Redesigning a minibinder for a Crinkler effector protein

The target was the Crinkler effector protein N-terminal domain-containing protein of Rhizophagus irregularis.

Target sequence: MPPKKAPIYCLVNGDPENSVFGIKYDKNTTVDELKEIIYTKKKNAFADIDYPDLTLYKVNINLNTDNPQRTALTTPNATIVGDFGGQVLRPMDNIEEKFPTPANGHIHVIVDVPAVPATIGK

Starting minibinder: MSARVAYLVALTERTFRLIAENRGDIRARIEAGDPKAEQQRRMLDEYVDVLYRRSRRRFLRAGASPAVLEALRRAAEFQKRELDRLAEFAARLR

Predicted structure:
Amino acid sequence: MPPKKAPIYCLVNGDPENSVFGIKYDKNTTVDELKEIIYTKKKNAFADIDYPDLTLYKVNINLNTDNPQRTALTTPNATIVGDFGGQVLRPMDNIEEKFPTPANGHIHVIVDVPAVPATIGK
Amino acid sequence: MSARVAYLVALTERTFRLIAENRGDIRARIEAGDPKAEQQRRMLDEYVDVLYRRSRRRFLRAGASPAVLEALRRAAEFQKRELDRLAEFAARLR
Repeated sequence: MPPKKAPIYCLVNGDPENSVFGIKYDKNTTVDELKEIIYTKKKNAFADIDYPDLTLYKVNINLNTDNPQRTALTTPNATIVGDFGGQVLRPMDNIEEKFPTPANGHIHVIVDVPAVPATIGK
Repeated sequence: MSARVAYLVALTERTFRLIAENRGDIRARIEAGDPKAEQQRRMLDEYVDVLYRRSRRRFLRAGASPAVLEALRRAAEFQKRELDRLAEFAARLR
């Protein structure tokens, strides 16, 4: 009986921390597949884009304590790289390799939705 | 060139840049003798095909010019050739 892996906790950039959501994956799941799962789960947030348009960033934001990264989640103009230390994930990166021990109560992935003027400006 | 086509061009260029980074990772795995390298290479090869077909459809719907469509085709072809070169590289090391 293989041990069940902890979920990858994701947040769409700009959403409040109570909108964090968990995604289950297996040993073969890629970043590209994770994008598709996220896109399907949050479909109402992604009108007029397709799942490959999303950019995913590896982060490690601790929600169990008060800390600067957590505070930045409610700070206007916070940047994914600068304020959260985000590292871009590439399409065929393996999720298990990138997140070998995802800690509970953390955000592991920030989802960046591209700016499409007619769509994003709503 | 329309705003929608410009958006698709920028997105596609970023995606091919990230694919090239994945190819670099695969090369490093080959050099290290990692048995997962060939599986990762095949997965990326299939991903390029899927990306090309999906992107071509989106560009066509956006009214992209023949020149833009040809550039997309050449970019995808380049990635496929580079993935074949990785398989040849791995074969020489075995």

Every structure and binding outcome described here came from computation, not measurement.

The first step, E21K, could be called a heavy loser for predicted binding. In the starting design, E21 on the binder's first helix lay against target R90 and formed a salt bridge with it. With lysine there, the binder could not be placed reliably on the target. Putting a positive charge beside an arginine plausibly turned attraction into repulsion. The starting design remained the current lead.

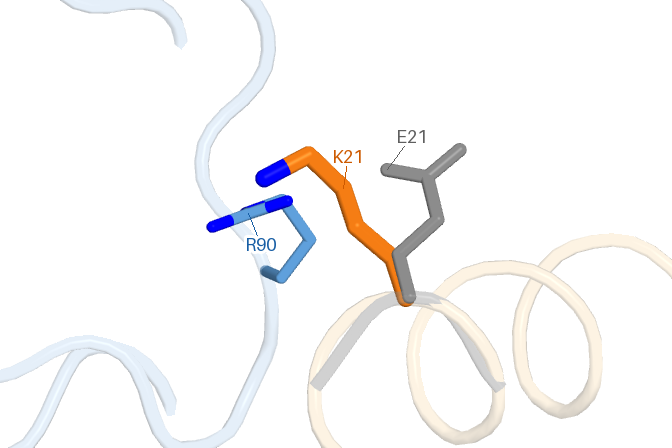
E21K overlaid on the earlier design's pose near target R90, with the old side chain in gray, the new one in orange and the target residue in blue. Here and below, any dashes link polar atoms that lie close in one sampled model; the text follows the consensus of the predictions, so the two can differ.

For step 2, M43Q, the predicted outcome was a large loss of affinity. M43, on the binder's second helix, had rested against target M92, whereas glutamine only grazed target N28, T30, M92 and N94. Binder I19 gained contact with M92, but binder N22 lost its hydrogen bond to that residue's backbone, and binder Y7 and L18 lost contact with target P114 and V88, respectively. Glutamine is close to methionine in size, so its polar amide was probably the poor match for this nonpolar spot. The substitution was dropped.

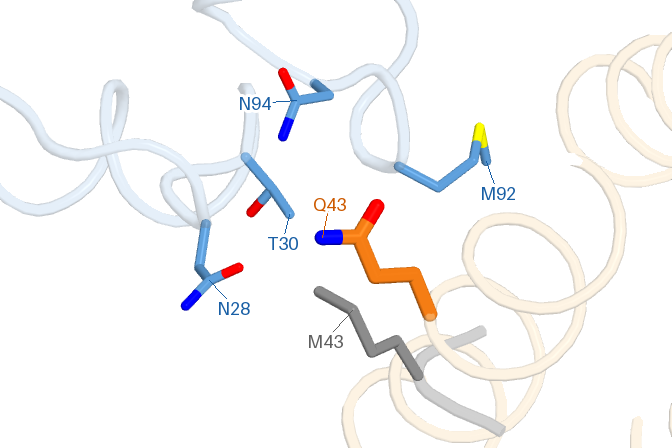
M43Q with target N28, T30, M92 and N94.

Modeling suggested that step 3, E21Y, greatly loosened binding relative to the current lead. The salt bridge to target R90 was again removed, and no dependable binding arrangement emerged. Aromatic rings can stack against arginine, but this bulky, rigid side chain may not have fitted here. The binder kept E21.

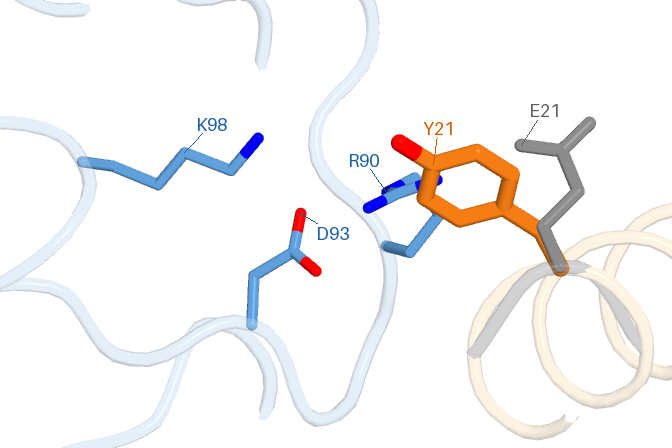
E21Y overlaid on the earlier design's pose, with target R90, D93 and K98.

Step 4, Y47L, was a loser by a wide margin in predicted binding. Y47, on the binder's second helix, had lain across target D32, P91 and M92, and the leucine variant's position on the target was uncertain. Leucine is hydrophobic but shorter and lacks a flat ring, so it probably could not cover the same surface. Y47 stayed.

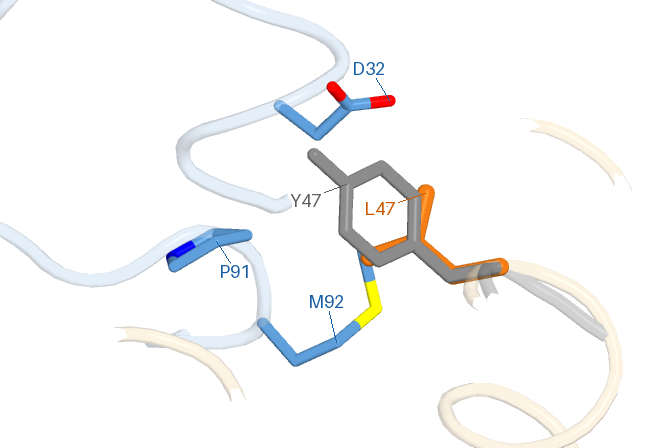
Y47L overlaid on the earlier design's pose, with target D32, P91 and M92.

For step 5, L18D+R29K+Y47M, the prediction was a steep fall in affinity. On the binder's first helix, L18 had nestled against target V88, R90 and P91, and R29 had formed a salt bridge with target E97. The variant gave no trustworthy complex. Lysine preserved the charge at position 29, but aspartate brought a charge to a largely nonpolar contact, and methionine removed the ring that covered target P91 and M92. The effects could not be separated, and none of the substitutions was kept.

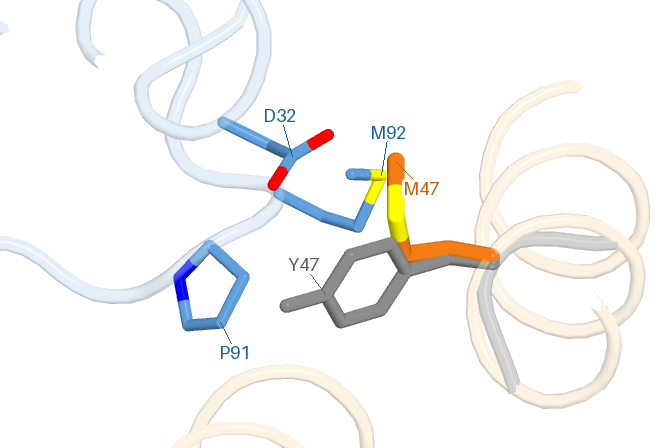
Y47M overlaid on the earlier design's pose, with target D32, P91 and M92.

Modeling indicated that step 6, T15L+N22E+R29L, made binding much weaker. Binder T15, on the first helix, had had no steady partner, but binder N22 had touched target R90 and M92 while hydrogen bonding to the M92 backbone and to target D93. Glutamate lacks asparagine's side-chain hydrogen bond donor and might be repelled by D93, while leucine at position 29 could not pair with target E97. Either could explain why the variant found no convincing placement, and the set was discarded.

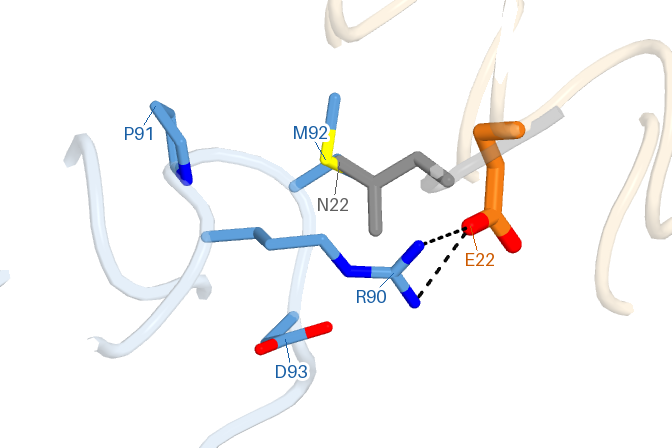
N22E with target R90, P91, M92 and D93.

Step 7, Y7F+L11K+I19L, all on the first helix, came out a heavy loser for predicted binding. Binder Y7 had hydrogen bonded to target D53 and leaned on D53, P114 and V116, of which phenylalanine retained only P114. Binder K11 kept leucine's contact with D53 and added a hydrogen bond to its backbone. Binder L19 settled against target P91, which isoleucine had only brushed, and binder Y47 gained a hydrogen bond to target D32. This mixture of gains and losses did not readily explain so large a decline. The current lead was unchanged.

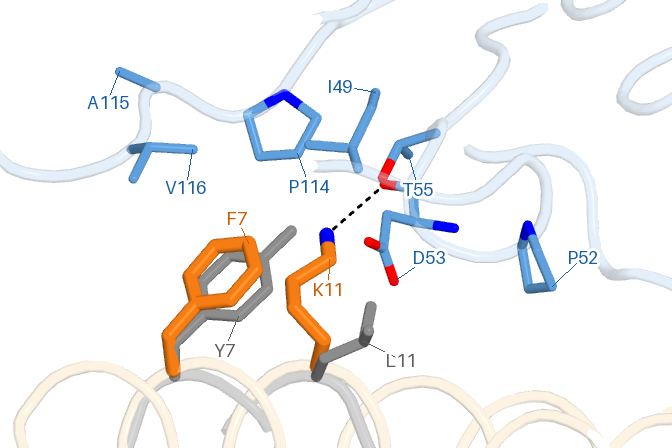
Y7F and L11K with target I49, P52, D53, T55, P114, A115 and V116.

For step 8, R58K, the predicted outcome was a gain of affinity. Lysine, on the binder's second helix, preserved arginine's salt bridge to target D53 and also lay against target D50. Elsewhere, binder Q40 gained a hydrogen bond to the backbone of target M92, while binder Y7 lost its hydrogen bond to D53. The slimmer side chain may have fitted this acidic patch more easily while supplying the same charge, although the shifts elsewhere could also have contributed. The R58K variant became the current lead.

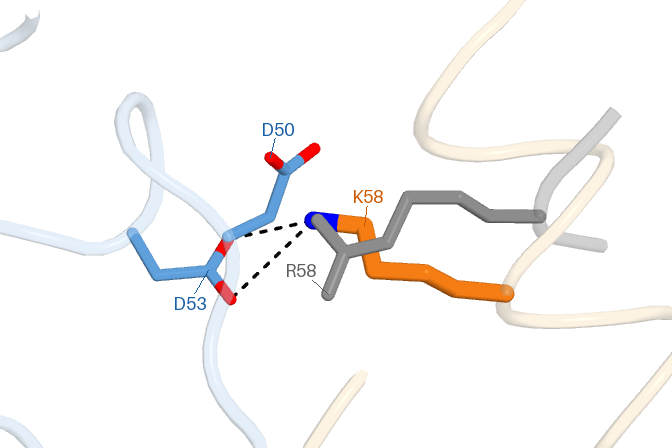
R58K with target D50 and D53.

Modeling suggested that step 9, R54E, sharply loosened binding compared with this new lead. Binder R54, one helical turn from K58, had formed a salt bridge with target D50 and rested on target Y51. The glutamate variant could not be positioned with any certainty, most likely because an acid now faced an acidic stretch of the target. R54 was retained.

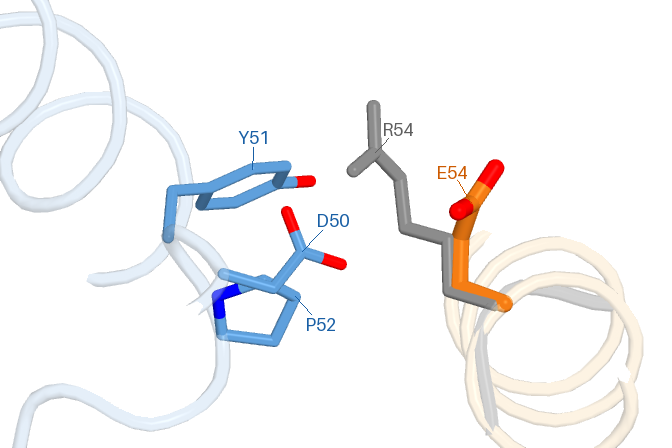
R54E overlaid on the earlier design's pose, with target D50, Y51 and P52.

Step 10, L11A+R17E+K58R, could be called neutral for predicted binding. Alanine at binder position 11 scarcely reached target D53, which leucine had pressed against, and position 17 on the same helix had no steady target contact before or after. The restored R58, like the lysine, touched target D50 and paired with D53. Binder Y7 regained its hydrogen bond and packing with D53, and binder L51 met target P52. Gains and losses may have offset one another. The current lead stayed as it was, with K58.

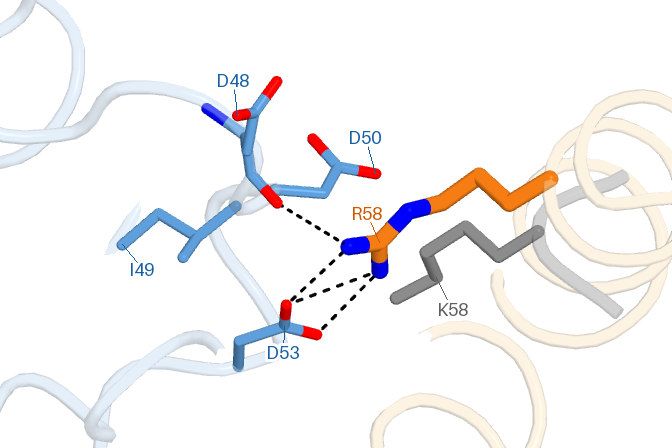
K58R with target D48, I49, D50 and D53.

For step 11, E21S, the prediction was essentially no change in affinity. Serine gave up the salt bridge to target R90 but stayed against it, hydrogen bonding through both side chain and backbone. Binder D25 gained packing with R90 as binder L18 lost it, and the salt bridge from binder K36 to target E97 disappeared. Position 21 therefore did not seem to require a negative charge: a small polar residue could serve where lysine and tyrosine had not. The substitution was not adopted at this step.

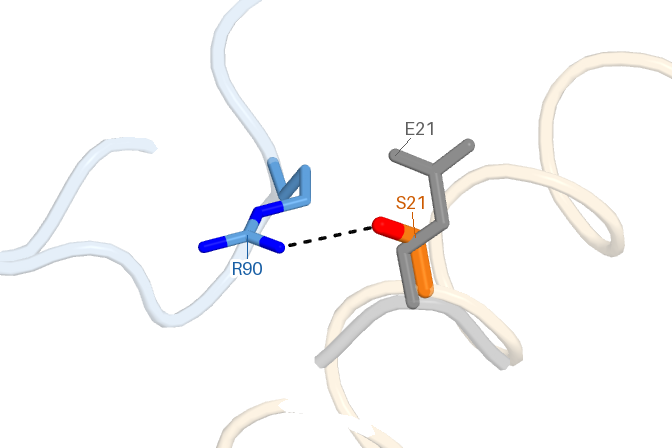
E21S with target R90.

Modeling indicated that step 12, Y7R+L18E+N22H, weakened binding greatly. In the current lead, binder Y7 lay along target P114, V116 and P117, binder L18 touched target V88 and R90, and binder N22 hydrogen bonded to target D93 and the M92 backbone. No reliable complex was obtained for the variant. Placing charges at largely nonpolar contacts and exchanging a compact amide for a ring were both plausible causes, and the set was dropped.

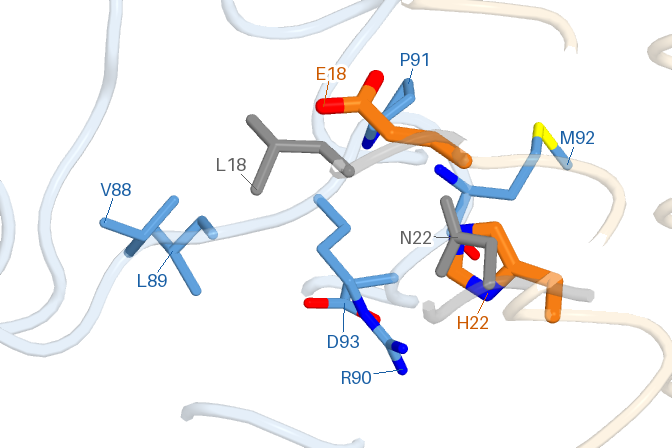
N22H and L18E with target V88, L89, R90, P91, M92 and D93.

Step 13, E21Y+Q40M+Y47W, lost heavily in predicted binding. It removed the salt bridge from binder E21 to target R90 and the hydrogen bond from binder Q40, on the second helix, to the target M92 backbone, and it enlarged the ring facing target D32, P91 and M92. How the variant would sit was unclear. Because E21Y alone had already been very damaging, the result said little about methionine or tryptophan at the other sites. Nothing was carried forward.

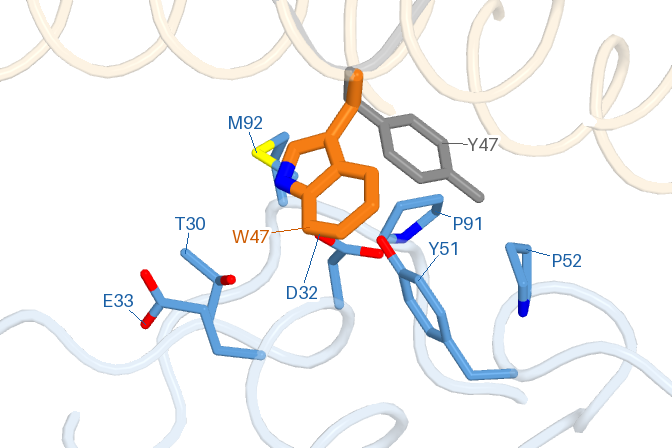
Y47W overlaid on the earlier design's pose, with target T30, D32, E33, Y51, P52, P91 and M92.

For step 14, Y7L+L44M+R54M, the predicted outcome was a large loss of affinity. Binder L7 only skimmed target V116, where tyrosine had covered P114, V116 and P117. On the binder's second helix, M44 kept leucine's contact with target M92, and M54 lay against target D50, Y51 and P52 without arginine's salt bridge. Binder A3 also parted from target P117, and binder M43 from M92. The missing ring and missing charge were both reasonable suspects, and the current lead stood.

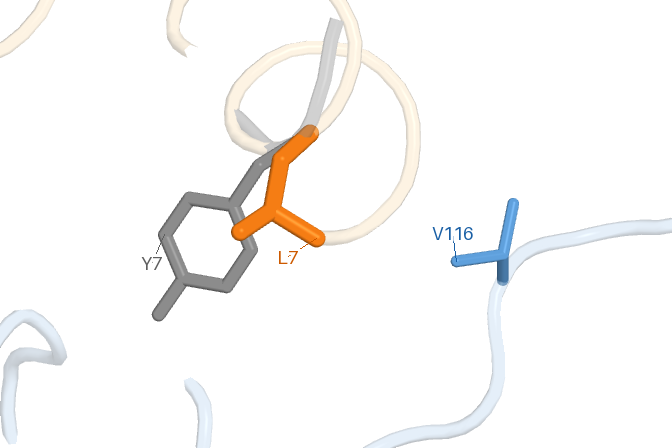
Y7L with target V116, the old binder overlaid on the new pose.

The modeled complex suggested that step 15, A3V+L18V+L44F, loosened binding severely. Near the start of the binder's first helix, V3 traded alanine's contact with target P117 for glancing contact with target T119 and I120. Binder V18 kept target V88 but not R90, and F44, though larger than leucine, hardly reached target M92. Binder R4 and Y7 picked up I120 and binder I19 met target P91, but Y7 left target P114, and binder R29 and K36 lost their salt bridges to target E97. Such scattered changes hinted that the new shapes had shifted the binder's seating. The set was rejected.

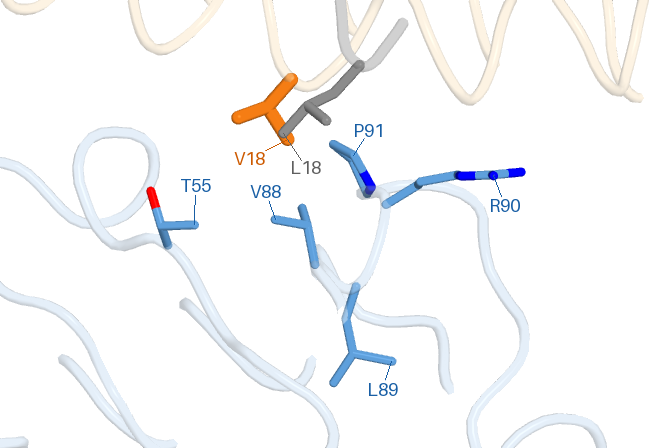
L18V with target T55, V88, L89, R90 and P91.

Step 16, Y7F+T15Q+E21S, could be called a winner for predicted binding. Binder F7 preserved tyrosine's contacts with target P114, V116 and P117, so the hydroxyl appeared dispensable in this setting. Binder Q15 hydrogen bonded to the backbone of target P52, whereas the shorter threonine had had no steady partner, and S21 lay against target R90 with a hydrogen bond in place of the salt bridge. Binder R14 gained a salt bridge to target D112, and binder D25 gained packing with R90. In exchange, binder L18 left R90, N22 lost its hydrogen bond to target D93, and K36 its pairing with target E97. Since E21S alone had been neutral, glutamine's reach was an attractive explanation, but no variant isolated it. All three substitutions were kept.

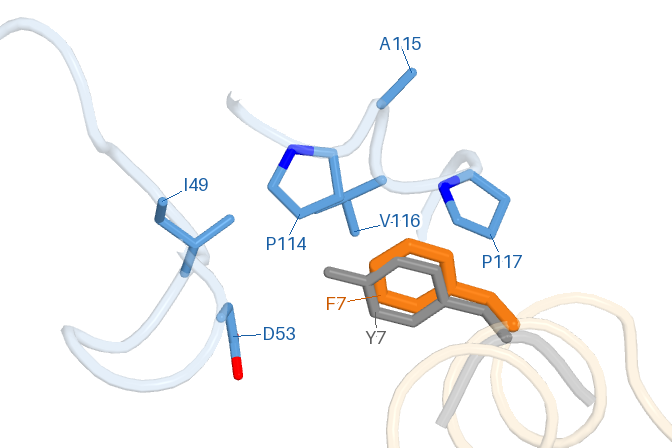
Y7F with target I49, D53, P114, A115, V116 and P117.

The best design overall was thus Y7F+T15Q+E21S+R58K, which had a confidently modeled interface and was predicted to bind better than the starting minibinder.

Final sequence: MSARVAFLVALTERQFRLIASNRGDIRARIEAGDPKAEQQRRMLDEYVDVLYRRSRRKFLRAGASPAVLEALRRAAEFQKRELDRLAEFAARLR

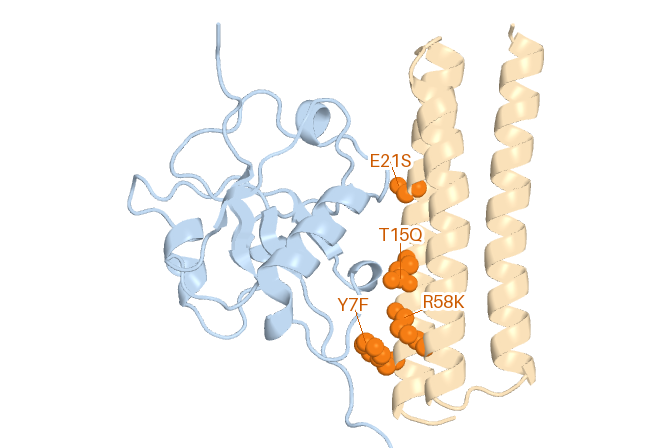
The whole final complex, with the target in pale blue, the binder in pale orange and the side chains that differ from the start as orange spheres.

Taken together, the predictions favored a binder that covered the target's V88 to M92 loop with nonpolar side chains: leucine at binder positions 18 and 44, methionine at 43 and tyrosine at 47. Single substitutions supported this at 43 and 47, while the evidence at 18 and 44 came from combinations. Polar binder residues bordered that patch, with glutamate or serine at 21 and aspartate at 25 engaging target R90, asparagine at 22 bonding to the target M92 backbone, and arginine at 29 pairing with target E97. The target's acidic D50 and D53 were best met by positive charges, arginine at binder position 54 and lysine at 58, although arginine also served at 58. An aromatic ring at binder position 7 against target P114, V116 and P117, arginine at 14 beside target D112 and glutamine at 15 reaching the target P52 backbone completed the preferred surface.

The predictions disfavored lysine or tyrosine at binder position 21, an acid at 54, a polar amide at 43 and leucine in place of the ring at 47. Less certainly, because the substitutions came in groups, they also argued against an acid at 18, replacing the asparagine at 22 and giving up the aromatic ring at 7.